# Side-chain edits in a minibinder against an IrrE N-terminal-like protein

The target was an IrrE N-terminal-like domain-containing protein from a Candidatus Saccharibacteria bacterium.

Target sequence: MKQSKMIEVLKSKFPDINLVPGDNHYWSPKERNVYFKRDDSTLESTWSLLHETGHALLNHIHYFTDIELLTMEMDAWEKAKNLATELDIEIDDDHIQDCLDSYRDWLHKRSLCPDCFLSGIQINTSTYSCIFCHKKWKVSSERFCRPYRRKTL

Starting binder, 68 residues: NDKDLEKLRRIMRREFRRLSPEEKVELLRESFGEDNVEAWRRRGDGLSAKVSLSVDGEVRYAYLILDR

This is the structural model for those sequences.
Amino acid sequence: MKQSKMIEVLKSKFPDINLVPGDNHYWSPKERNVYFKRDDSTLESTWSLLHETGHALLNHIHYFTDIELLTMEMDAWEKAKNLATELDIEIDDDHIQDCLDSYRDWLHKRSLCPDCFLSGIQINTSTYSCIFCHKKWKVSSERFCRPYRRKTL
Amino acid sequence: NDKDLEKLRRIMRREFRRLSPEEKVELLRESFGEDNVEAWRRRGDGLSAKVSLSVDGEVRYAYLILDR
């Protein structure tokens, strides 16, 4: 399916979603826009657009914890798969797992105790505590991936 | 009252070392309950899990990569 057709179908199916041309495929919760990269009809581009539409349909705006962010990404991919099925599109599960593994590796790295190298638990938006030695450490709000949601108060 | 944290420490130190990732999931589910353990597929044959724990009267989550 050509991208222009995909955009027309999504606008017709979800008239309340703002689909806007931009530099990349992403959901902007602040603007409430789904951005799409023009003239990119590759399979991976189509899957990315469905994923970002999934965020919009689920109204993903805020998260508190790193595991909530991972859960939101998983839910957005599940929504994208359901939408793809309605459109007679198949998303390769290995692609989904590769995308999610970026978040899983990020979460693991942030949750690893700097002293004993065992697992921690997140106790607030910026702090982990080690399950084993009780050390606490700070984590930044910055990531490799574009943040799609703001932390809530 | 950190009974869940103490149980998780014991399981990870004493029982995990010789278990396959799938056996780790089953042990976690037996120990904490089916509804408190969500296993997630990773690339290849990898597994991870979210374990719901009661810590100081609040629900907290441990994220475990089981195939490492």
């Amino acid at each position: 399916m050509k991208q222009s057709k995909m955009i027309e179908v999504l606008k017709s199916k979800f008239p309340d979603i703002n689909l806007v041309p931009g530099d990349n495929h992403y959901w902007s919760p602040k603007e409430r826009n789904v951005y799409f990269k023009r003239d990119d009809s590759t399979l991976e581009s189509t899957w990315s657009l469905l994923h970002e539409t999934g965020h919009a349909l689920l109204n993903h705006i805020h998260y508190f914890t790193d595991i909530e962010l991972l859960t939101m990404e998983m839910d957005a991919w599940e929504k994208a798969k359901n939408l793809a099925t309605e459109l007679d599109i198949e998303i390769d599960d290995d692609h989904i797992q590769d995308c999610l593994d970026s978040y899983r590796d990020w979460l693991h790295k942030r949750s690893l105790c700097p002293d004993c190298f065992l697992s921690g638990i997140q106790i607030n938006t910026s702090t982990y505590s080690c399950i084993f030695c009780h050390k606490k450490w700070k984590v930044s709000s910055e990531r490799f991936c574009r943040p799609y949601r703001r932390k809530t108060l | 009252n950190d009974k869940d944290l103490e149980k998780l420490r014991r399981i990870m130190r004493r029982e995990f070392r010789r278990l396959s990732p799938e056996e780790k999931v089953e042990l976690l589910r037996e120990s904490f309950g089916e509804d408190n353990v969500e296993a997630w597929r990773r690339r290849g044959d990898g597994l991870s899990a979210k374990v719901s724990l009661s810590v100081d009267g609040e629900v907290r989550y441990a994220y475990l990569i089981l195939d490492r």

The target's site had a nonpolar helical patch (Ile67, Leu70, Met74, Leu107), an acidic stretch (Asp93 to Asp105, interrupted by Arg104), and a strand and loop carrying Ile121, Ile131 and Phe132. The starting binder laid its three strands against the first two regions and its first helix against the third.

Every structure and outcome here was computed, and nothing was measured. Each step edited the running best, which was initially the starting binder.

## Step 1: R41E/R43E/R60Y

Grafting R41E/R43E/R60Y onto the running best greatly loosened its predicted grip. In the binder's first strand, Arg41 had formed salt bridges with target Asp93 and Asp94, and Arg43 with Asp101. Third-strand Arg60 had only grazed the target. The variant could not be placed reliably, but glutamates facing aspartates would be expected to repel.

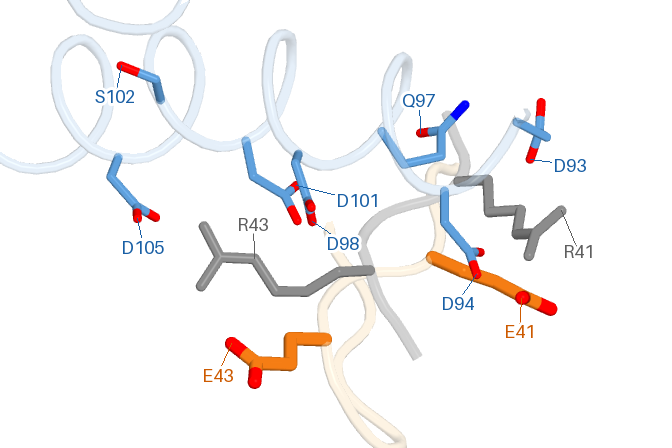
R41E and R43E near target Asp93, Asp94 and Asp101, with old side chains gray, new ones orange and target residues blue. Only one of the repeated predictions is pictured each time, with dashes for its possible hydrogen bonds; some don't hold up in repeat predictions, and the text doesn't count them.

## Step 2: R13D/R43N

The R13D/R43N variant showed reduced predicted binding. Binder Asn43 kept the backbone hydrogen bond to target Asp101 and added a hydrogen bond to Asp98, but a neutral amide could not replace the salt bridge. In the binder's helix, Asp13 hardly reached target Phe132, against which the longer arginine had rested.

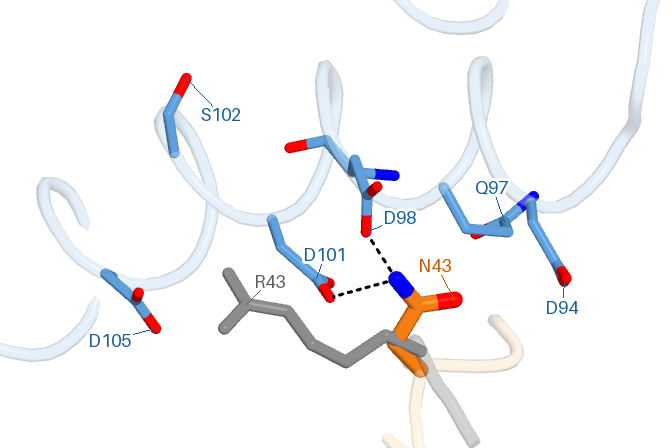
R43N beside target Asp98 and Asp101.

## Step 3: R13Y/K50L/I65H

With R13Y/K50L/I65H in place, the binder was predicted to fall far below the running best. Its Tyr13 still met target Phe132, second-strand Leu50 traded Ile67 for Met74, and third-strand His65 added hydrogen bonds to His108, Ser111 and Ser119. These gains may have been outweighed elsewhere, as binder Trp40 left Leu70 and Met74, and Arg41 lost Asp93.

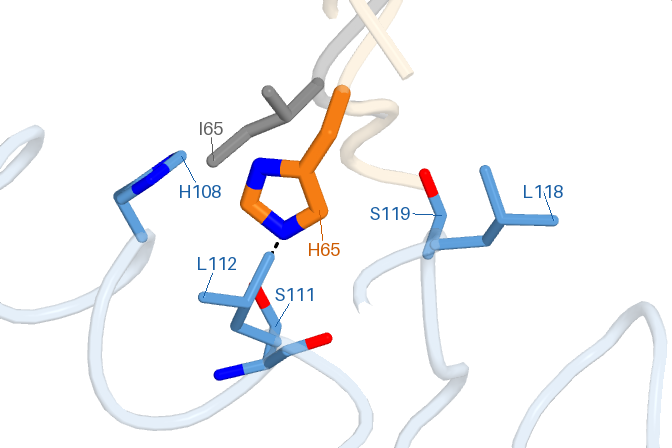
I65H near target His108, Ser111 and Ser119, with the old binder overlaid on the new pose.

## Step 4: M12L/W40H/Y63F

Adding M12L/W40H/Y63F improved the predicted grip, and this became the running best. Binder Leu12 lay against target Phe132, as methionine had. First-strand His40 touched only Met74, where tryptophan had also covered Ile67 and Leu70. Third-strand Phe63 kept tyrosine's contacts with Ile67, Leu70, Arg104 and Leu107. Less bulk at 40, or shedding a hydroxyl in a largely nonpolar patch, may have eased the fit.

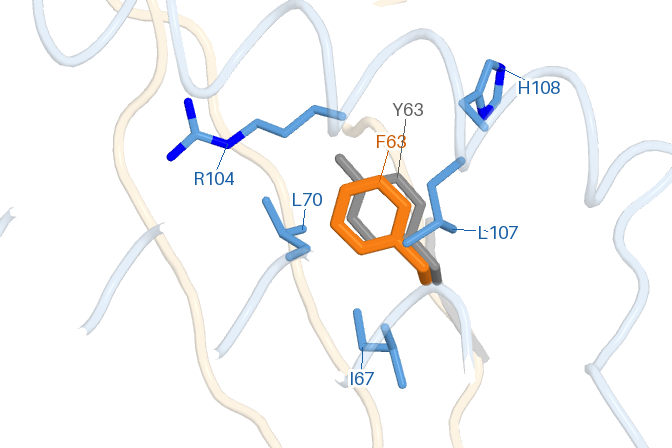
Y63F among target Ile67, Leu70, Arg104 and Leu107.

## Step 5: H40W/F63Y

The H40W/F63Y variant, which restored both original aromatics, showed much weaker predicted binding. Binder Trp40 regained target Ile67 and Leu70, but Tyr63 lost Leu70, and salt bridges from binder Arg42 to Asp101 and Arg68 to Asp105 disappeared. Since Leu12 remained, the earlier gain probably depended on His40, Phe63 or both.

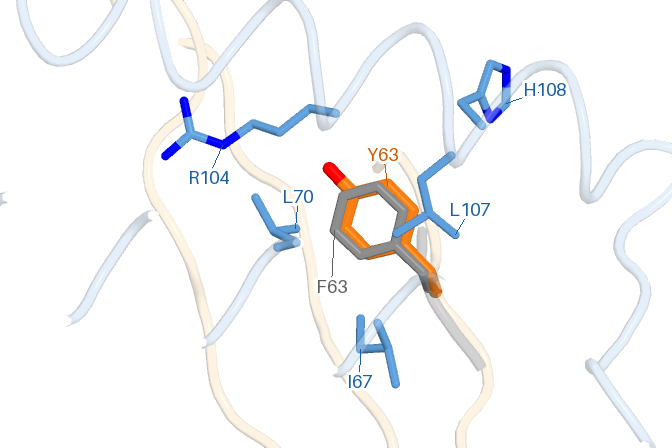
F63Y beside target Ile67, Leu70, Arg104 and Leu107.

## Step 6: R43L/Y61W

With R43L/Y61W, the binder was predicted to underperform the running best. Its Leu43 lay against target Asp94, Gln97 and Asp98, but gave up arginine's salt bridge, which in the running best went to Asp98. A hydrocarbon was probably a poor partner for these carboxylates. Third-strand Trp61 simply kept tyrosine's contact with target Ile67.

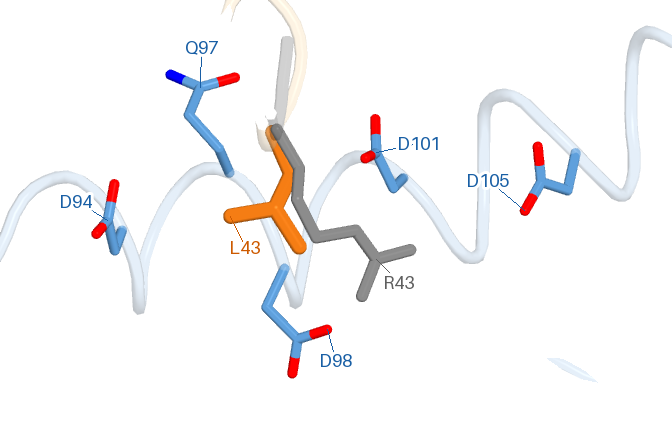
R43L near target Asp94, Gln97 and Asp98.

## Step 7: R13L/R42W

Grafting on R13L/R42W sharply weakened the predicted grip. Binder Leu13 kept the contact with target Phe132. First-strand Arg42 had bridged target Asp101 and Asp105, whereas tryptophan settled against Met74, Leu100 and Arg104. Both neighboring binder arginines lost backbone hydrogen bonds to the target, suggesting that the whole strand was disturbed.

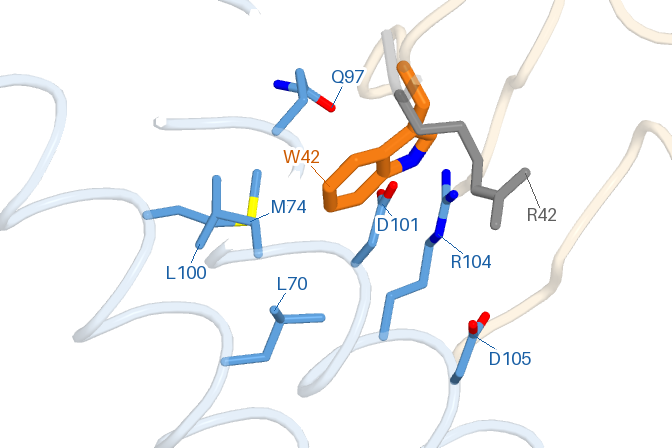
R42W among target Met74, Leu100, Asp101, Arg104 and Asp105.

## Step 8: L64T/R68N

The L64T/R68N variant showed greatly reduced predicted binding, and no dependable pose emerged. Third-strand Leu64 had only brushed target Ser119, while the binder's terminal Arg68 had paired with Asp105. Losing that charge, or a leucine that may have supported the binder's fold, could have been responsible.

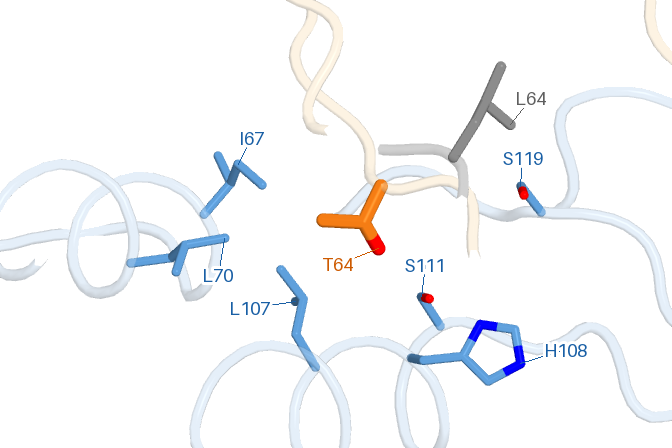
L64T near target His108, Ser111 and Ser119.

## Step 9: R41L/K50Y

With R41L/K50Y, the modelled binder fell far behind the running best and docked differently. Its Leu41 made no lasting contact, losing the backbone hydrogen bond to target Arg104. Tyr50 spread from lysine's partner, target Ile67, to Leu70, Arg104, Leu107 and His108. Binder Phe63 had occupied much of that surface, so the ring may have displaced a better arrangement.

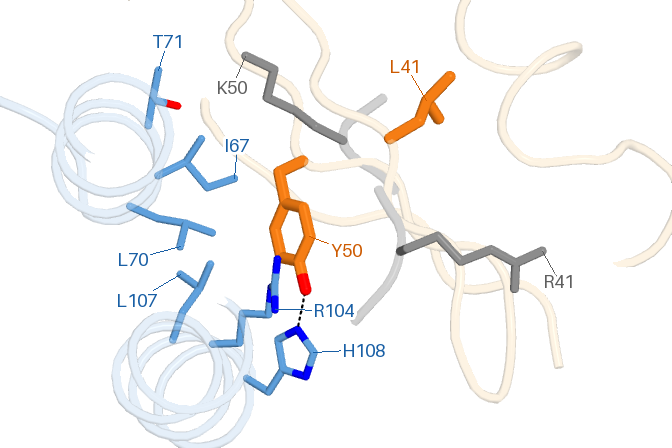
K50Y and R41L with target Ile67, Leu70, Arg104, Leu107 and His108.

## Step 10: L12N/Y61Q

Introducing L12N/Y61Q loosened the predicted grip. Binder Gln61 still touched target Ile67, but Asn12 let go of Phe132, as might be expected of a short, polar side chain facing a phenyl ring. The helix contacts rearranged, with binder Ile11 meeting Phe132 and Arg9 moving to His134.

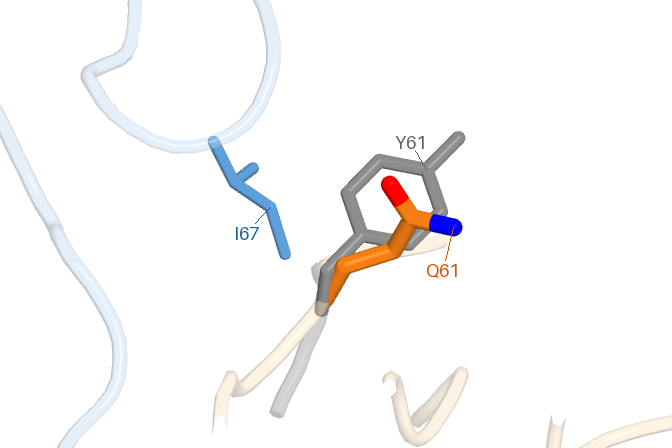
Y61Q beside target Ile67.

## Step 11: L5F/L12M/I65M

The L5F/L12M/I65M variant showed lower predicted binding. In the binder's helix, Phe5 added target Ile131 and His134 to leucine's contact with Ile121, and Met12 stayed on Phe132. Binder Met65 reached Arg104 as well as His108. These broader contacts did not explain the decline.

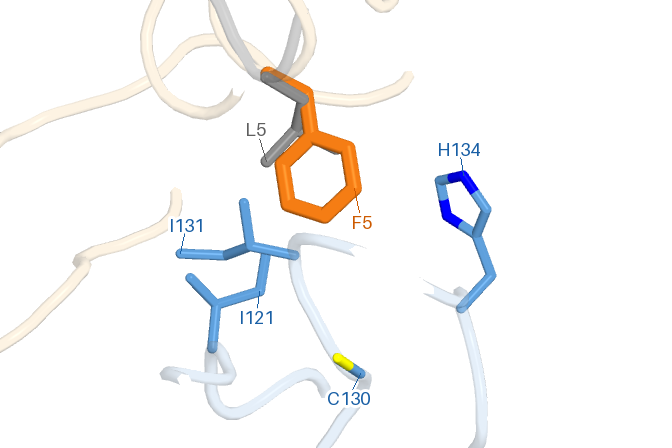
L5F near target Ile121, Ile131 and His134.

## Step 12: L12N/R42Y

With L12N/R42Y, the binder was predicted to trail the running best by a wide margin, and its pose shifted. Its Asn12 again left target Phe132. Tyr42 kept contact with Arg104 but had no charge to offer Asp101 or Asp105, and the backbone hydrogen bonds from binder Arg41 and Arg43 were lost too.

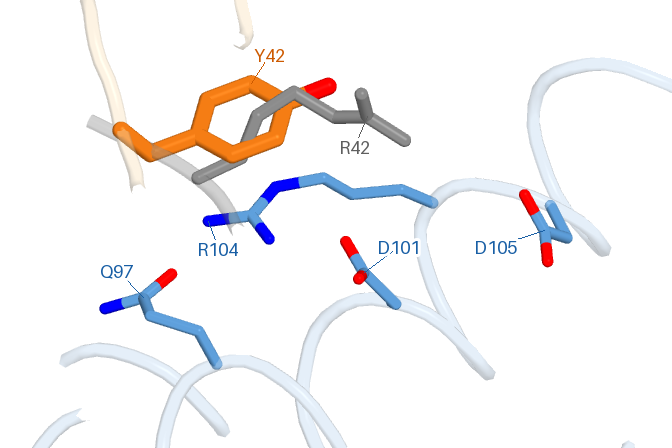
R42Y near target Asp101, Arg104 and Asp105.

## Step 13: L5K/R42Y

Grafting on L5K/R42Y greatly weakened the predicted grip. Binder Lys5 touched target Ile131 instead of Ile121. Tyr42 lay against Gln97 and Arg104 without either salt bridge, and binder Arg43 lost its backbone bond to Asp101. That bond had broken with every aromatic at 42, suggesting that Arg42 helped seat the strand.

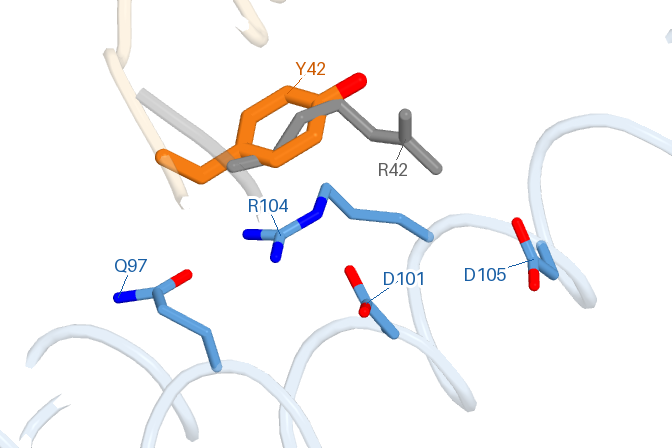
R42Y beside target Gln97, Asp101, Arg104 and Asp105.

## Step 14: L12I/H40W/R68Q

The L12I/H40W/R68Q variant showed far poorer predicted binding. Binder Ile12 stayed on target Phe132 and Trp40 added Leu70 to Met74, but neutral Gln68 lost Asp105. Binder Arg43 switched from Asp98 to Asp105, and Arg42 lost Asp101. That last loss echoed step 5, so tryptophan's bulk may have unsettled the nearby arginines.

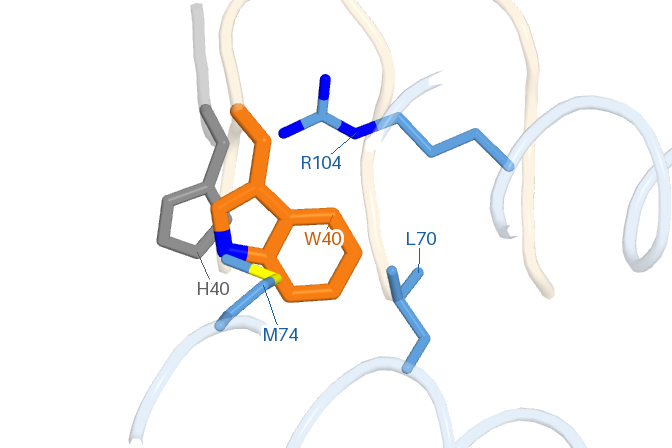
H40W near target Leu70, Met74 and Arg104.

## Step 15: N36R/A62L

With N36R/A62L, the binder was predicted to outbind the running best and replaced it. Third-strand Leu62 pressed against target Ile121, which alanine had scarcely reached, while binder Leu5 withdrew from it. Loop residue Arg36, like the asparagine before it, had no stable target partner. Better nonpolar packing was a plausible cause, though the added positive charge may also have helped.

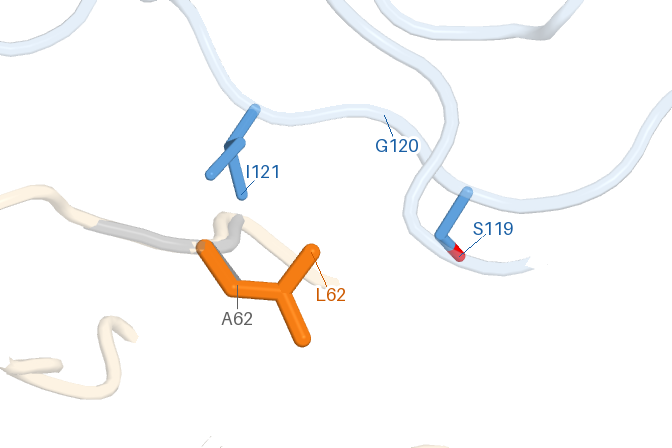
A62L beside target Ser119, Gly120 and Ile121.

## Step 16: R9H/R43Y/F63Y

Adding R9H/R43Y/F63Y loosened the predicted grip. In the binder's helix, His9 preserved arginine's hydrogen bond to the target Ile131 backbone and its contact with Phe132. Tyr43 lay against Asp94, Gln97 and Asp98, where arginine now made only glancing contacts. Tyr63 kept its packing and added a hydrogen bond to target Arg104. Contacts alone did not account for the drop, although two positive charges had been removed.

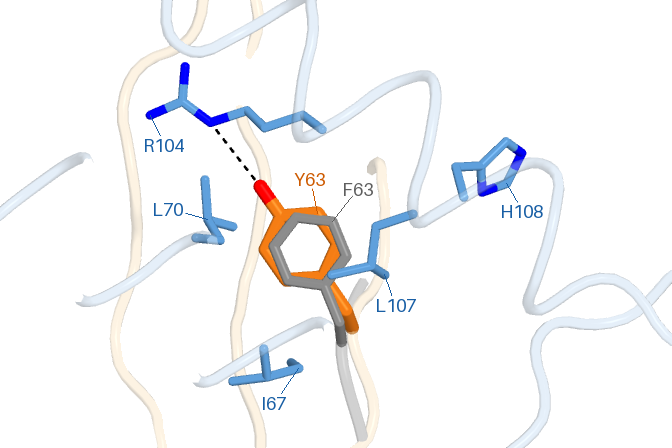
F63Y among target Ile67, Leu70, Arg104 and Leu107.

## Step 17: K3F/L5P/R14E

The K3F/L5P/R14E variant showed improved predicted binding and became the running best. In the binder's N-terminal loop, Phe3 rested on target Ile131, where lysine had had no steady partner. Pro5 largely gave up leucine's contact with Ile131, and position 14 stayed off the target. The helix seemed to resettle: binder Leu8 moved to Phe132, and Arg13 met Leu118 and hydrogen-bonded to the Cys116 backbone, although Leu62 left Ile121. No single edit could be credited.

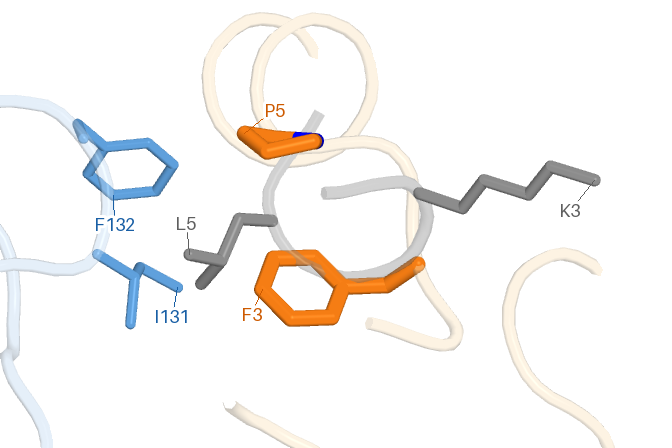
L5P and K3F near target Ile131 and Phe132, with the old binder overlaid on the new pose.

## Step 18: R13I/S48K/K50E

With R13I/S48K/K50E, the binder was predicted to do far worse than the running best. Its Ile13 lost target Cys116 and Leu118, and Glu50 only skimmed Ile67, against which lysine had packed. Second-strand Lys48, replacing a barely engaged serine, paired with target Asp105. However, binder Arg41 lost Asp93 and Arg104, so the extra cation may have disrupted existing pairings.

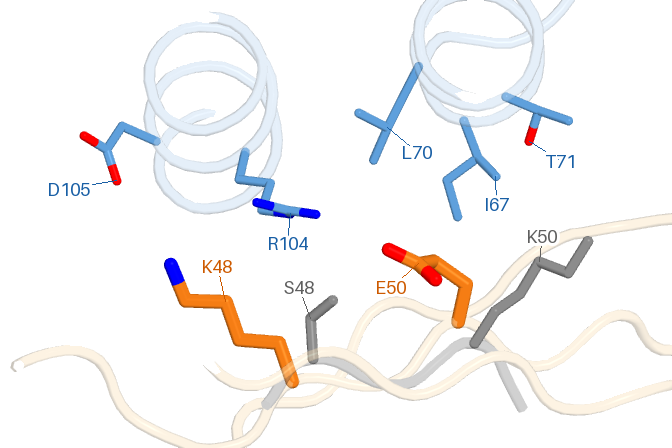
K50E and S48K near target Ile67, Leu70, Arg104 and Asp105.

## The resulting design

The best design came from step 17 and carried K3F/L5P/M12L/R14E/N36R/W40H/A62L/Y63F. It was predicted to bind far better than the start, with a confidently modelled interface.

Final sequence: NDFDPEKLRRILREEFRRLSPEEKVELLRESFGEDRVEAHRRRGDGLSAKVSLSVDGEVRYLFLILDR

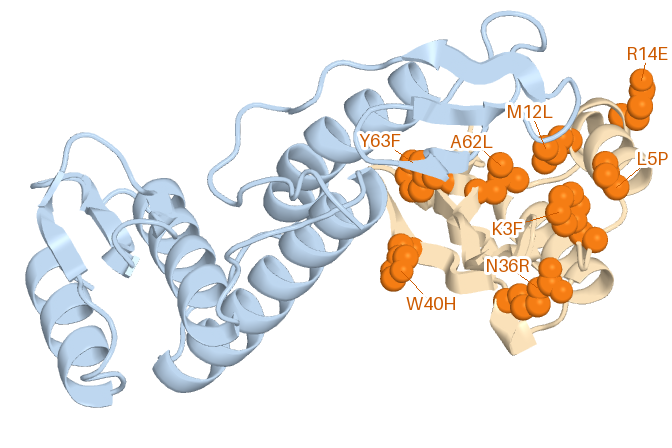
The final complex, with the target pale blue, the binder pale orange and side chains that differ from the start as orange spheres.

## What this target wants

Edits always came in groups, so preferences at single positions remained inferences.

At the acidic stretch, the predictions favored arginines at binder positions 41, 42, 43 and 68, facing target Asp93, Asp101, Asp98 and Asp105. Every variant that replaced one fared worse, whether with an acid, an amide, a leucine or an aromatic.

At the nonpolar helical patch, they favored binder Phe63 on target Ile67, Leu70 and Leu107, and the smaller His40 on Met74, over tyrosine and tryptophan. Binder Lys50 and Tyr61 on Ile67, and Ile65 on His108, outlasted every replacement tried.

Along the target's strand and loop, they favored nonpolar binder side chains: Phe3 on Ile131, Leu8 and Leu12 on Phe132, and Leu62 by Ser119 and Gly120. Binder Arg9 and Arg13 added hydrogen bonds to the target's backbone.

Overall, the predictions argued against removing positive charge opposite the aspartates, placing asparagine against Phe132, or adding bulk that gained local contacts at the expense of the arginine-rich strand.